# Replacements in a nanobody directed at a DUF2835 domain

An arginine on one of the target's strands offered a binder two kinds of contact at once: a positive side chain and a backbone available for hydrogen bonding. Near it lay another arginine and a patch of nonpolar side chains. The target was a DUF2835 domain-containing protein from a Gammaproteobacteria bacterium, and the binder was a nanobody (VHH).

Target sequence: MTRIRFSLSLPAETYRRYYQGQVNMVQVKSLDGQRLRFPASILRPYLSHTGVSGLFELEFDENQRFVSLKRLASA

Starting nanobody: QVQLQESGGGLVQPGGSLRLSCAASGFSLRLTEMRWYRQAPGEEREFVAFINWDGGSTNYADSVKGRFTISRDNGKNTLYLQMNSLKPEDTAVYFCVAERMIGGPSWGQGTQVTVSS

The predicted pose of the binder on its target:
């Protein structure tokens, strides 16, 4: 299991553009400097009226297969 | 080990068809964007086809539109390129590329396609 953390702060207006299908992928750097790229849709459970923000953790198995996305702390 | 392995290349006559496969190992193609590129001798690599993470959006170079079809099977962890109505101009080494969730793009080693009478 590999766990990689990233911080994210997307205002509601920015995430609405993803939600409306204008941009499908999120690209961020992890806290340890790795490039992460994933569909915006996996953030949907964390959407609020102010957007999507917090500290997140991606979990992968030993074969780099995606396991989960969890929010560890709210912003 | 992260690997992409292309197969299905070969020699074919003009007007023929080939189906290329690209099998991924060491990572899952689920949630990734995938592309095919090709490179003819003495030329730069050129874009051929794109497929998004769920297969709902595709894009093609003008030179292959209507003749080539990109597809994916996430259950088999494999990307495909169906090539119909092949022309001598399609002769090239074909590469698959996966935009992995971590660490950036991964490239296959390529498979040769030769279209000649």
């Amino acid at each position: 299991m590999t766990r990689i953390r990233f911080s994210l702060s997307l205002p509601a207006e920015t995430y609405r553009r993803y939600y409306q299908g204008q941009v499908n992928m999120v690209q961020v750097k992890s806290l340890d400097g790795q490039r992460l790229r994933f569909p915006a849709s996996i953030l949907r459970p964390y959407l609020s009226h102010t957007g999507v923000s917090g500290l997140f953790e991606l979990e992968f198995d030993e074969n780099q297969r995606f396991v989960s996305l969890k929010r560890l702390a709210s912003a | 080990q992260v690997q992409l392995q292309e197969s299905g290349g070969g020699l074919v006559q003009p007007g023929g068809s080939l189906r290329l496969s690209c099998a991924a190992s060491g990572f899952s193609l689920r949630l990734t964007e995938m592309r095919w590129y090709r490179q003819a001798p003495g030329e730069e690599r050129e874009f051929v086809a794109f497929i998004n993470w769920d297969g709902g959006s595709t894009n093609y170079a003008d030179s292959v539109k209507g003749r080539f079809t990109i597809s994916r099977d996430n259950g088999k962890n494999t990307l495909y390129l169906q090539m119909n109505s092949l022309k001598p101009e399609d002769t090239a080494v074909y590469f698959c590329v996966a935009e992995r969730m971590i660490g950036g793009p991964s490239w296959g080693q390529g498979t040769q396609v030769t279209v000649s009478s």

All structures and outcomes here came from computational prediction, not measurement, and real binding may differ. Residues are numbered sequentially along each chain rather than by an antibody convention, and every replacement was made in the nanobody.

That arginine, target R37, began with a salt bridge to E33 in the nanobody's CDR1. Also in CDR1, S28 lay against target R65, and L31 against target P39 and F66. W53 in CDR2 covered target M25 and P39. In CDR3, E99 paired with target R35, the backbones of M101 and G103 bonded to those of target R37 and R35, and M101 and I102 met the nonpolar patch around target F60. This design was the initial running best.

## Trial 1: G103W

G103W, in CDR3, made predicted binding far weaker. The glycine had shared a backbone hydrogen bond with target R35, but the variant could not be placed on the target with confidence. A large indole probably did not fit where the two backbones ran so close. The starting design was kept.

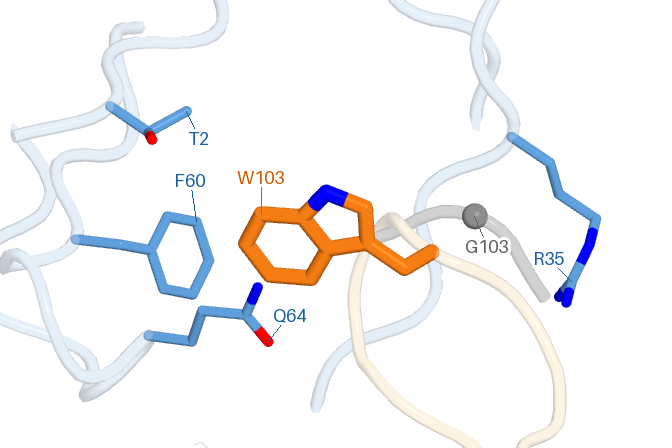
G103W beside target R35, F60 and Q64, with the old side chain gray, the new one orange and target residues blue, as in every close-up. Here and below, any dashes link polar atoms that lie close in one sampled model; the text follows the consensus of the predictions, so the two can differ.

## Trial 2: R100I and I102F

The CDR3 pair R100I and I102F was strongly disfavored by the calculation. R100 had only grazed target R37 and Q64, whereas I102 had nestled among target I4, Q34, L36 and F60. No reliable binding arrangement emerged. A rigid ring may have crowded that recess, although the loss of the arginine could also have been responsible.

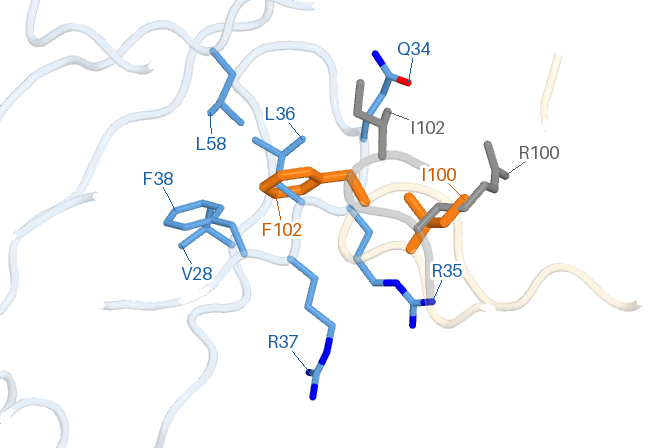
R100I and I102F, overlaid on the earlier design's pose, near target R35, L36, R37 and F38.

## Trial 3: L31G and G103L

With L31G in CDR1 and G103L in CDR3, predicted affinity was much lower. One replacement removed the side chain covering target P39 and F66, and the other added bulk beside the backbone bond to target R35. The variant's position on the target was uncertain, and either change could have been the cause. Both were discarded.

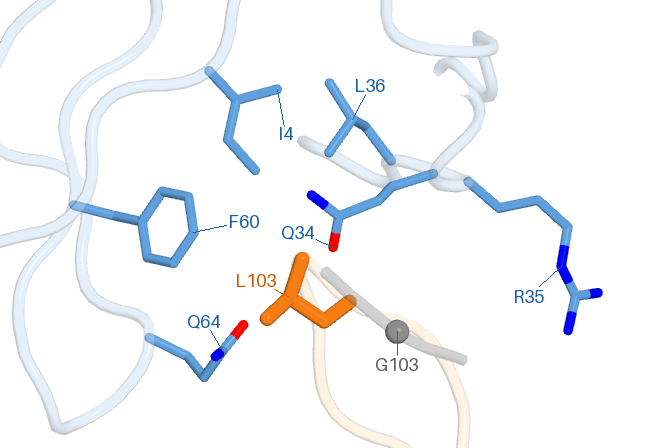
G103L with target Q34, R35, L36 and F60.

## Trial 4: L31F and P105T

L31F in CDR1, together with P105T in CDR3, gave stronger predicted binding. Phenylalanine kept the leucine's contacts with target P39 and F66 and also reached I42, on a target helix. Position 105 only brushed target R35 in either form, and the backbone bond from G103 to that arginine disappeared. Broader nonpolar coverage was the likelier benefit, though the pair was not separated here. The variant became the running best.

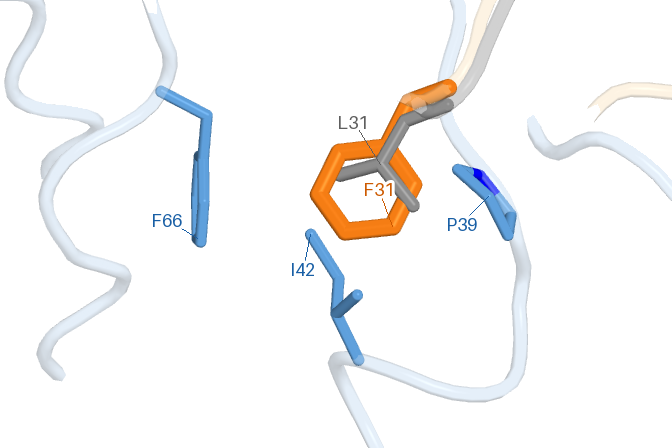
L31F among target P39, I42 and F66.

## Trial 5: S28L and M101G

Combining S28L in CDR1 with M101G in CDR3 weakened predicted binding sharply and left no trustworthy model of the complex. S28 had rested on target R65. M101 had bonded to the backbone of target R37 while lying against target F38, F60 and F66. Glycine would leave those rings uncovered and loosen the loop, a plausible explanation, but leucine at 28 may have contributed.

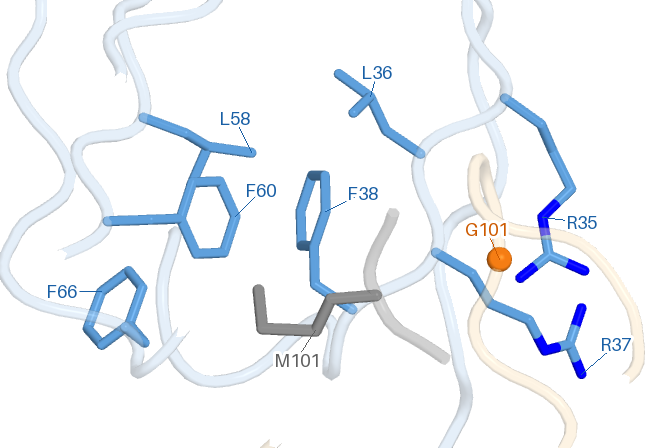
M101G, overlaid on the earlier design's pose, with target R37, F38, F60 and F66.

## Trial 6: F27Y and E99S

The calculation disfavored F27Y in CDR1 paired with E99S in CDR3. Position 27 stayed at the margin, near target N63. Serine at 99 gave up the salt bridge to target R35, and M101 lost contact with target F38 and F66. A new backbone bond between S28 and target N63 did not compensate. The missing charge seemed the more likely cause, and the running best stood.

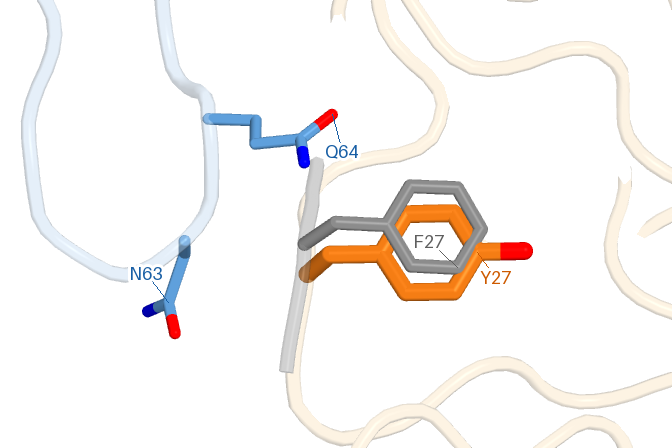
F27Y next to target N63 and Q64.

## Trial 7: E33D

Predicted affinity was lower with E33D in CDR1. Aspartate preserved the salt bridge to target R37 but, being one methylene shorter, no longer lay against target M25. Charge alone therefore appeared insufficient: the glutamate's length probably let it serve both neighbors. E33 was retained.

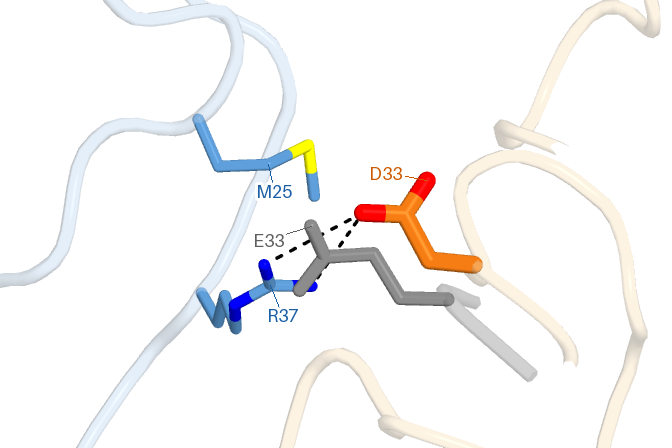
E33D with target M25 and R37.

## Trial 8: R30S

R30S, in CDR1, was favored by the calculation. Neither side chain did much directly, the arginine skimming target F66 and the serine target R65. However, S28 gained a backbone hydrogen bond to target N63, while M101 lost target F66 and I102 lost target I4. Removing a long, positive side chain near target R65 may have let CDR1 settle against that target loop. The replacement was carried into the new running best.

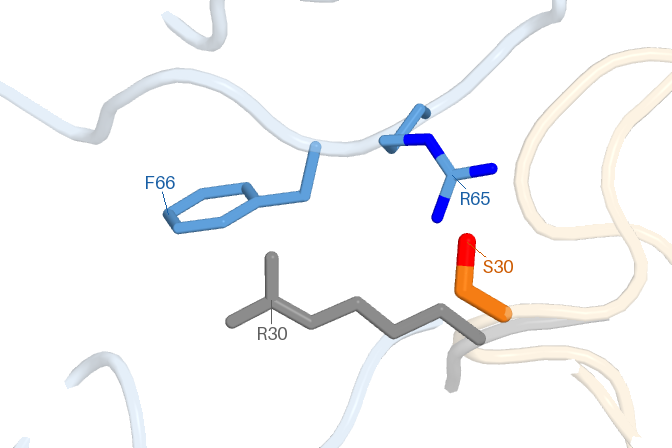
R30S beside target R65 and F66.

## Trial 9: S28T and N52S

S28T in CDR1 and N52S in CDR2 together raised predicted affinity. Threonine reproduced the serine's contacts with target N63 and R65. The visible change was in CDR2, where N52 had lacked a stable partner and S52 now lay against target V23. Neighboring W53 also reached V23 and donated a hydrogen bond to the backbone of target Q22. A smaller residue at 52 may have allowed this closer approach. Both replacements entered the running best.

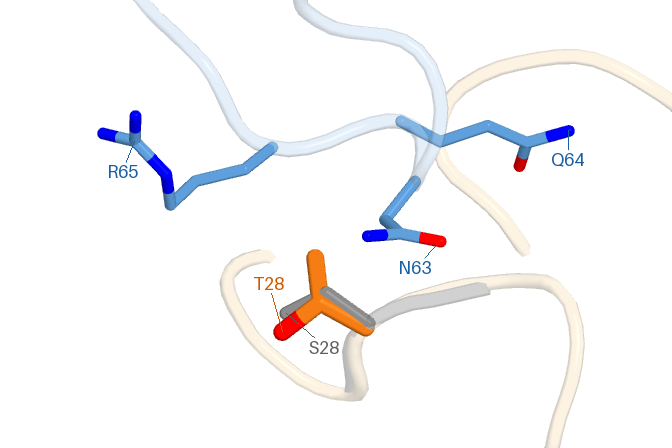
S28T with target N63, Q64 and R65.

## Trial 10: G26I and S52R

Predicted binding was far weaker after G26I in CDR1 and S52R in CDR2. Isoleucine remained peripheral, near target N63, and adjacent F27 lost target Q64. Arginine left target V23 and merely grazed target N24, while W53 lost its hold on target Q22 and V23. E99 gained packing against target R37, to little avail. Excess bulk at 52 would explain the CDR2 losses, but both loops were disturbed.

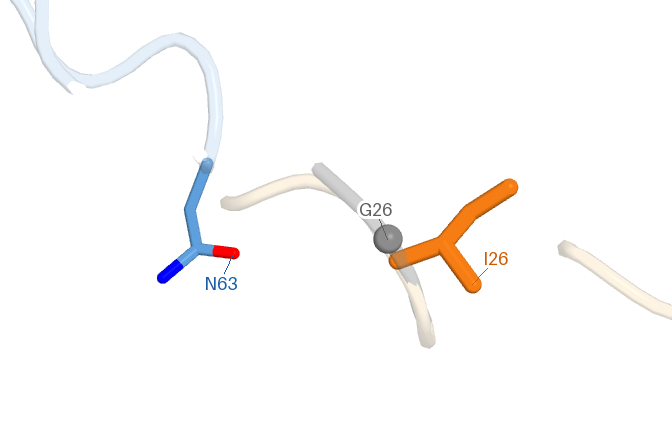
G26I near target N63.

## Trial 11: T28S

T28S, a reversion in CDR1, left predicted affinity essentially unchanged. Serine made the same backbone bond to target N63 and the same contact with target R65. The threonine methyl thus seemed dispensable, which pointed to N52S as the useful replacement in trial 9. The running best kept T28.

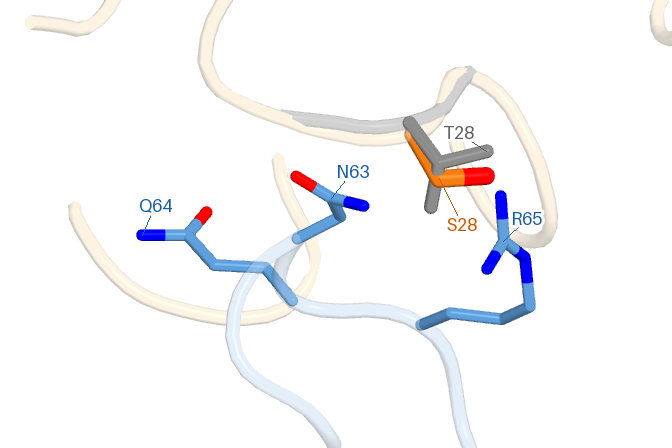
T28S alongside target N63, Q64 and R65.

## Trial 12: T28S and E99D

When T28S was joined by E99D in CDR3, the calculation showed no clear preference. Position 28 again kept its contacts. Glutamate at 99 had both packed against target R35 and formed a salt bridge with it; aspartate gave up the packing but paired with target R35 and R37. Either acid appeared to suit these arginines, and the running best was unaltered.

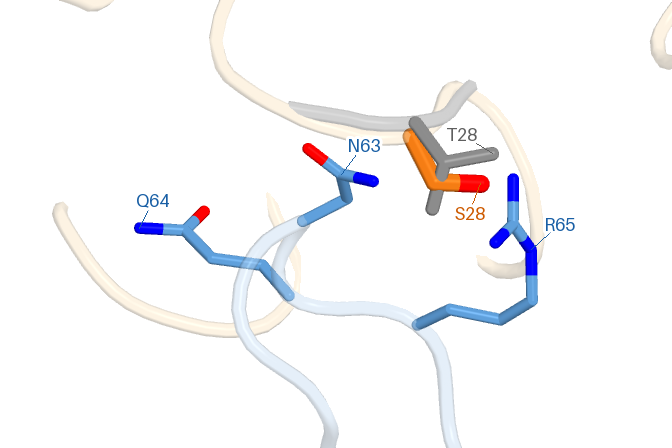
T28S shown with target N63, Q64 and R65.

## Trial 13: S52G and I102L

S52G in CDR2 with I102L in CDR3 lowered predicted affinity. Glycine lost the contact with target V23. Leucine kept target F60, added target I4 and Q34, and bonded through its backbone to target Q64. Around it, M101 exchanged target F38 for Q64, and both F27 and R100 lost their contacts with Q64. The leucine's gains may have cost its neighbors their fit, or the missing serine may have decided the result.

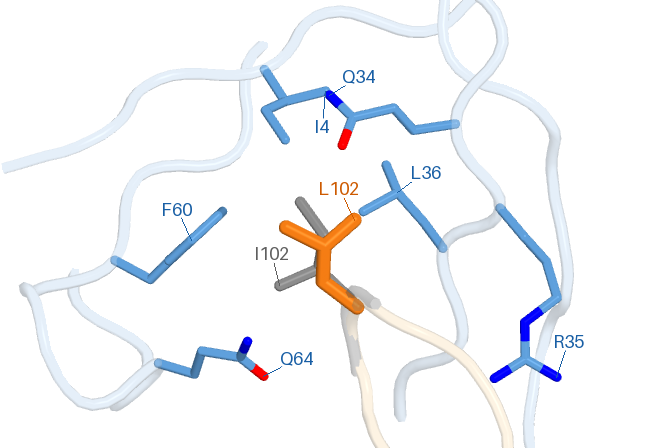
I102L among target I4, Q34, F60 and Q64.

## Trial 14: S30R and F31L

The CDR1 reversions S30R and F31L resulted in weaker predicted binding. Leucine still covered target P39 and F66 but fell short of target I42, and arginine at 30 only skirted target F66. This agreed with a preference for phenylalanine at 31, although the returning arginine could have accounted for the decline.

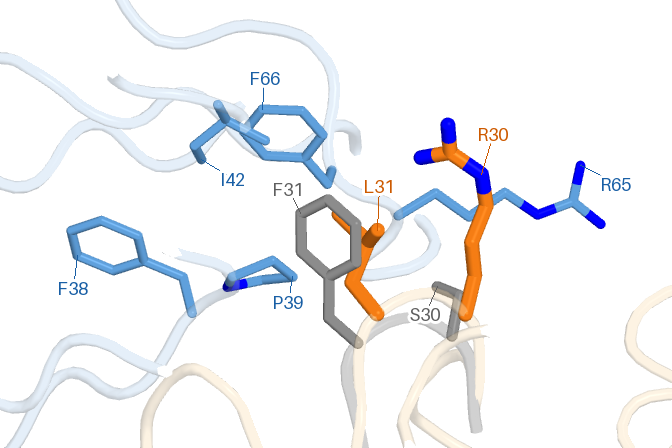
S30R and F31L with target P39, I42, R65 and F66.

## Trial 15: S30R

S30R alone was disfavored by the calculation. The arginine found no lasting partner, the backbone bond from T28 to target N63 was lost, and so was the hydrogen bond from R100 to target Q64. This mirrored trial 8 and suggested that position 30 acted indirectly, through its neighbors' fit to the target loop. Serine stayed.

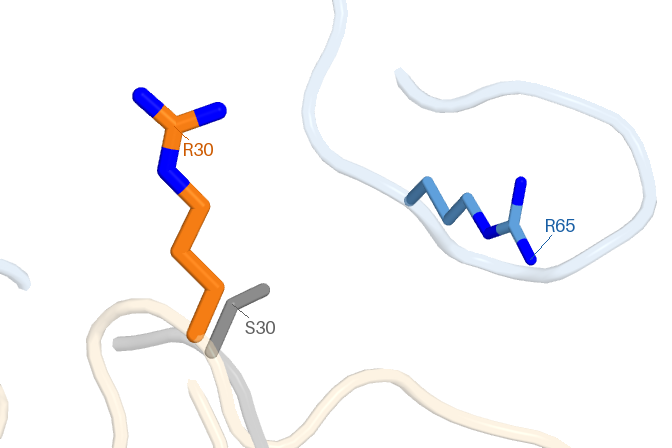
S30R near target R65.

## Trial 16: E33V

E33V in CDR1 caused a large fall in predicted affinity. Valine still touched target M25 but could not form the salt bridge to target R37. S52 and W53 lost target V23, and W53 its bond to target Q22; new packing of F50 on those residues, and of E99 on target R37, did not make up for this. Set beside E33D, the result suggested that charge mattered most at 33, with length adding to it.

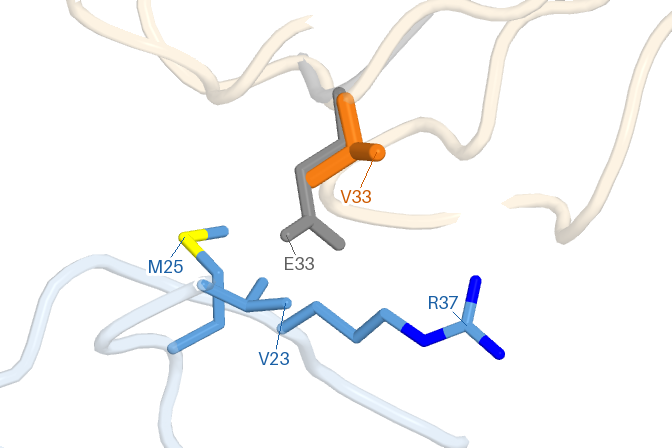
E33V with target V23, M25 and R37.

## Trial 17: T28S and G56S

With T28S in CDR1 and G56S in CDR2, predicted binding was about the same. Position 28 behaved as before. The new serine at 56 came just within reach of target V23, while the nanobody's S57 lost its contact there. This edge of CDR2 seemed tolerant of a small side chain, and neither replacement was adopted.

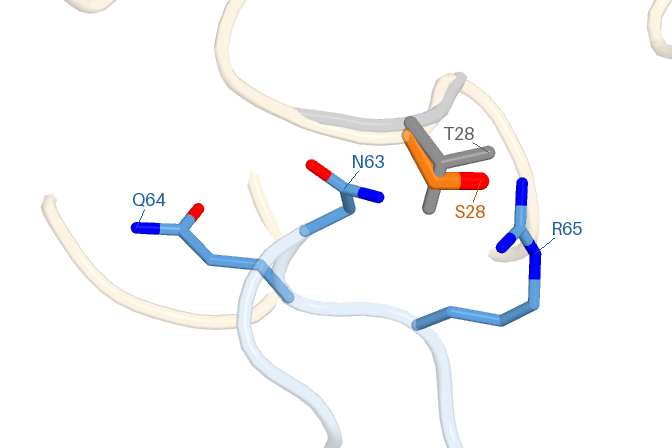
T28S against target N63, Q64 and R65.

## Trial 18: E99D and T105P

E99D and T105P, both in CDR3, made no appreciable difference to predicted affinity. Aspartate again paired with target R35 and R37. Neither residue at 105 held a stable contact, though the backbone bond from G103 to target R35 returned. Since E99D had also appeared neutral in trial 12, position 105 probably mattered little, supporting L31F as the source of the gain in trial 4.

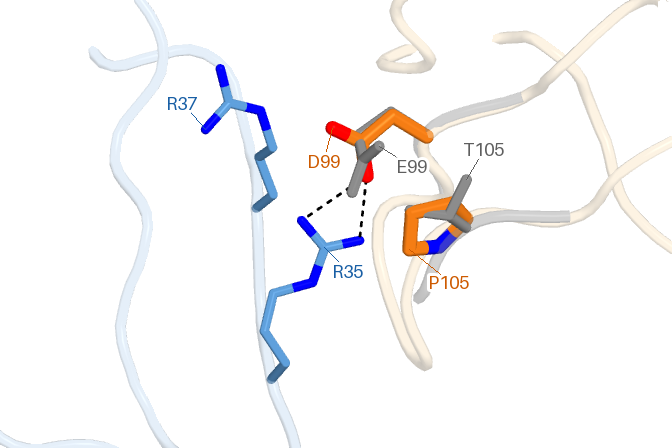
E99D and T105P with target R35 and R37.

## The resulting design and the target's preferences

The best design overall came from trial 9 and carried S28T, R30S, L31F, N52S and P105T. Its predicted binding was far stronger than that of the starting nanobody, and its interface was modelled with confidence.

Final nanobody: QVQLQESGGGLVQPGGSLRLSCAASGFTLSFTEMRWYRQAPGEEREFVAFISWDGGSTNYADSVKGRFTISRDNGKNTLYLQMNSLKPEDTAVYFCVAERMIGGTSWGQGTQVTVSS

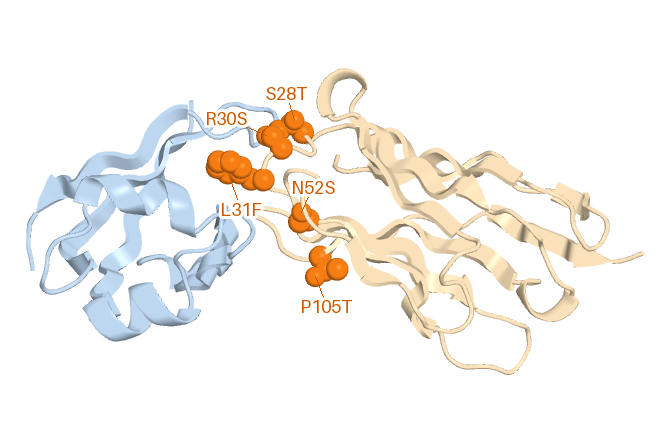
The whole final complex, with the target pale blue, the nanobody pale orange and side chains that differ from the start as orange spheres.

The predictions favored acidic partners for the target's strand arginines: glutamate at nanobody position 33, long enough to engage both R37 and M25, and either glutamate or aspartate at 99 for R35. On the nonpolar surface, they supported phenylalanine at 31 over target P39, I42 and F66, with M101 and I102 retained against the F38 and F60 patch, although these positions were only changed in combination with others.

At the flanking loops, small polar side chains were preferred. Serine at 30 and serine or threonine at 28 accompanied backbone bonding to target N63, and serine at 52 appeared to let W53 reach target Q22 and V23. Positions 56 and 105 seemed tolerant of the replacements tried.

The calculations argued against shortening or neutralizing E33, placing arginine at 30, or putting a bulky side chain in place of G103. With less certainty, because the replacements came in pairs, they also argued against removing the charge at 99, introducing glycine at 31, 52 or 101, and placing arginine at 52 or an aromatic ring at 102.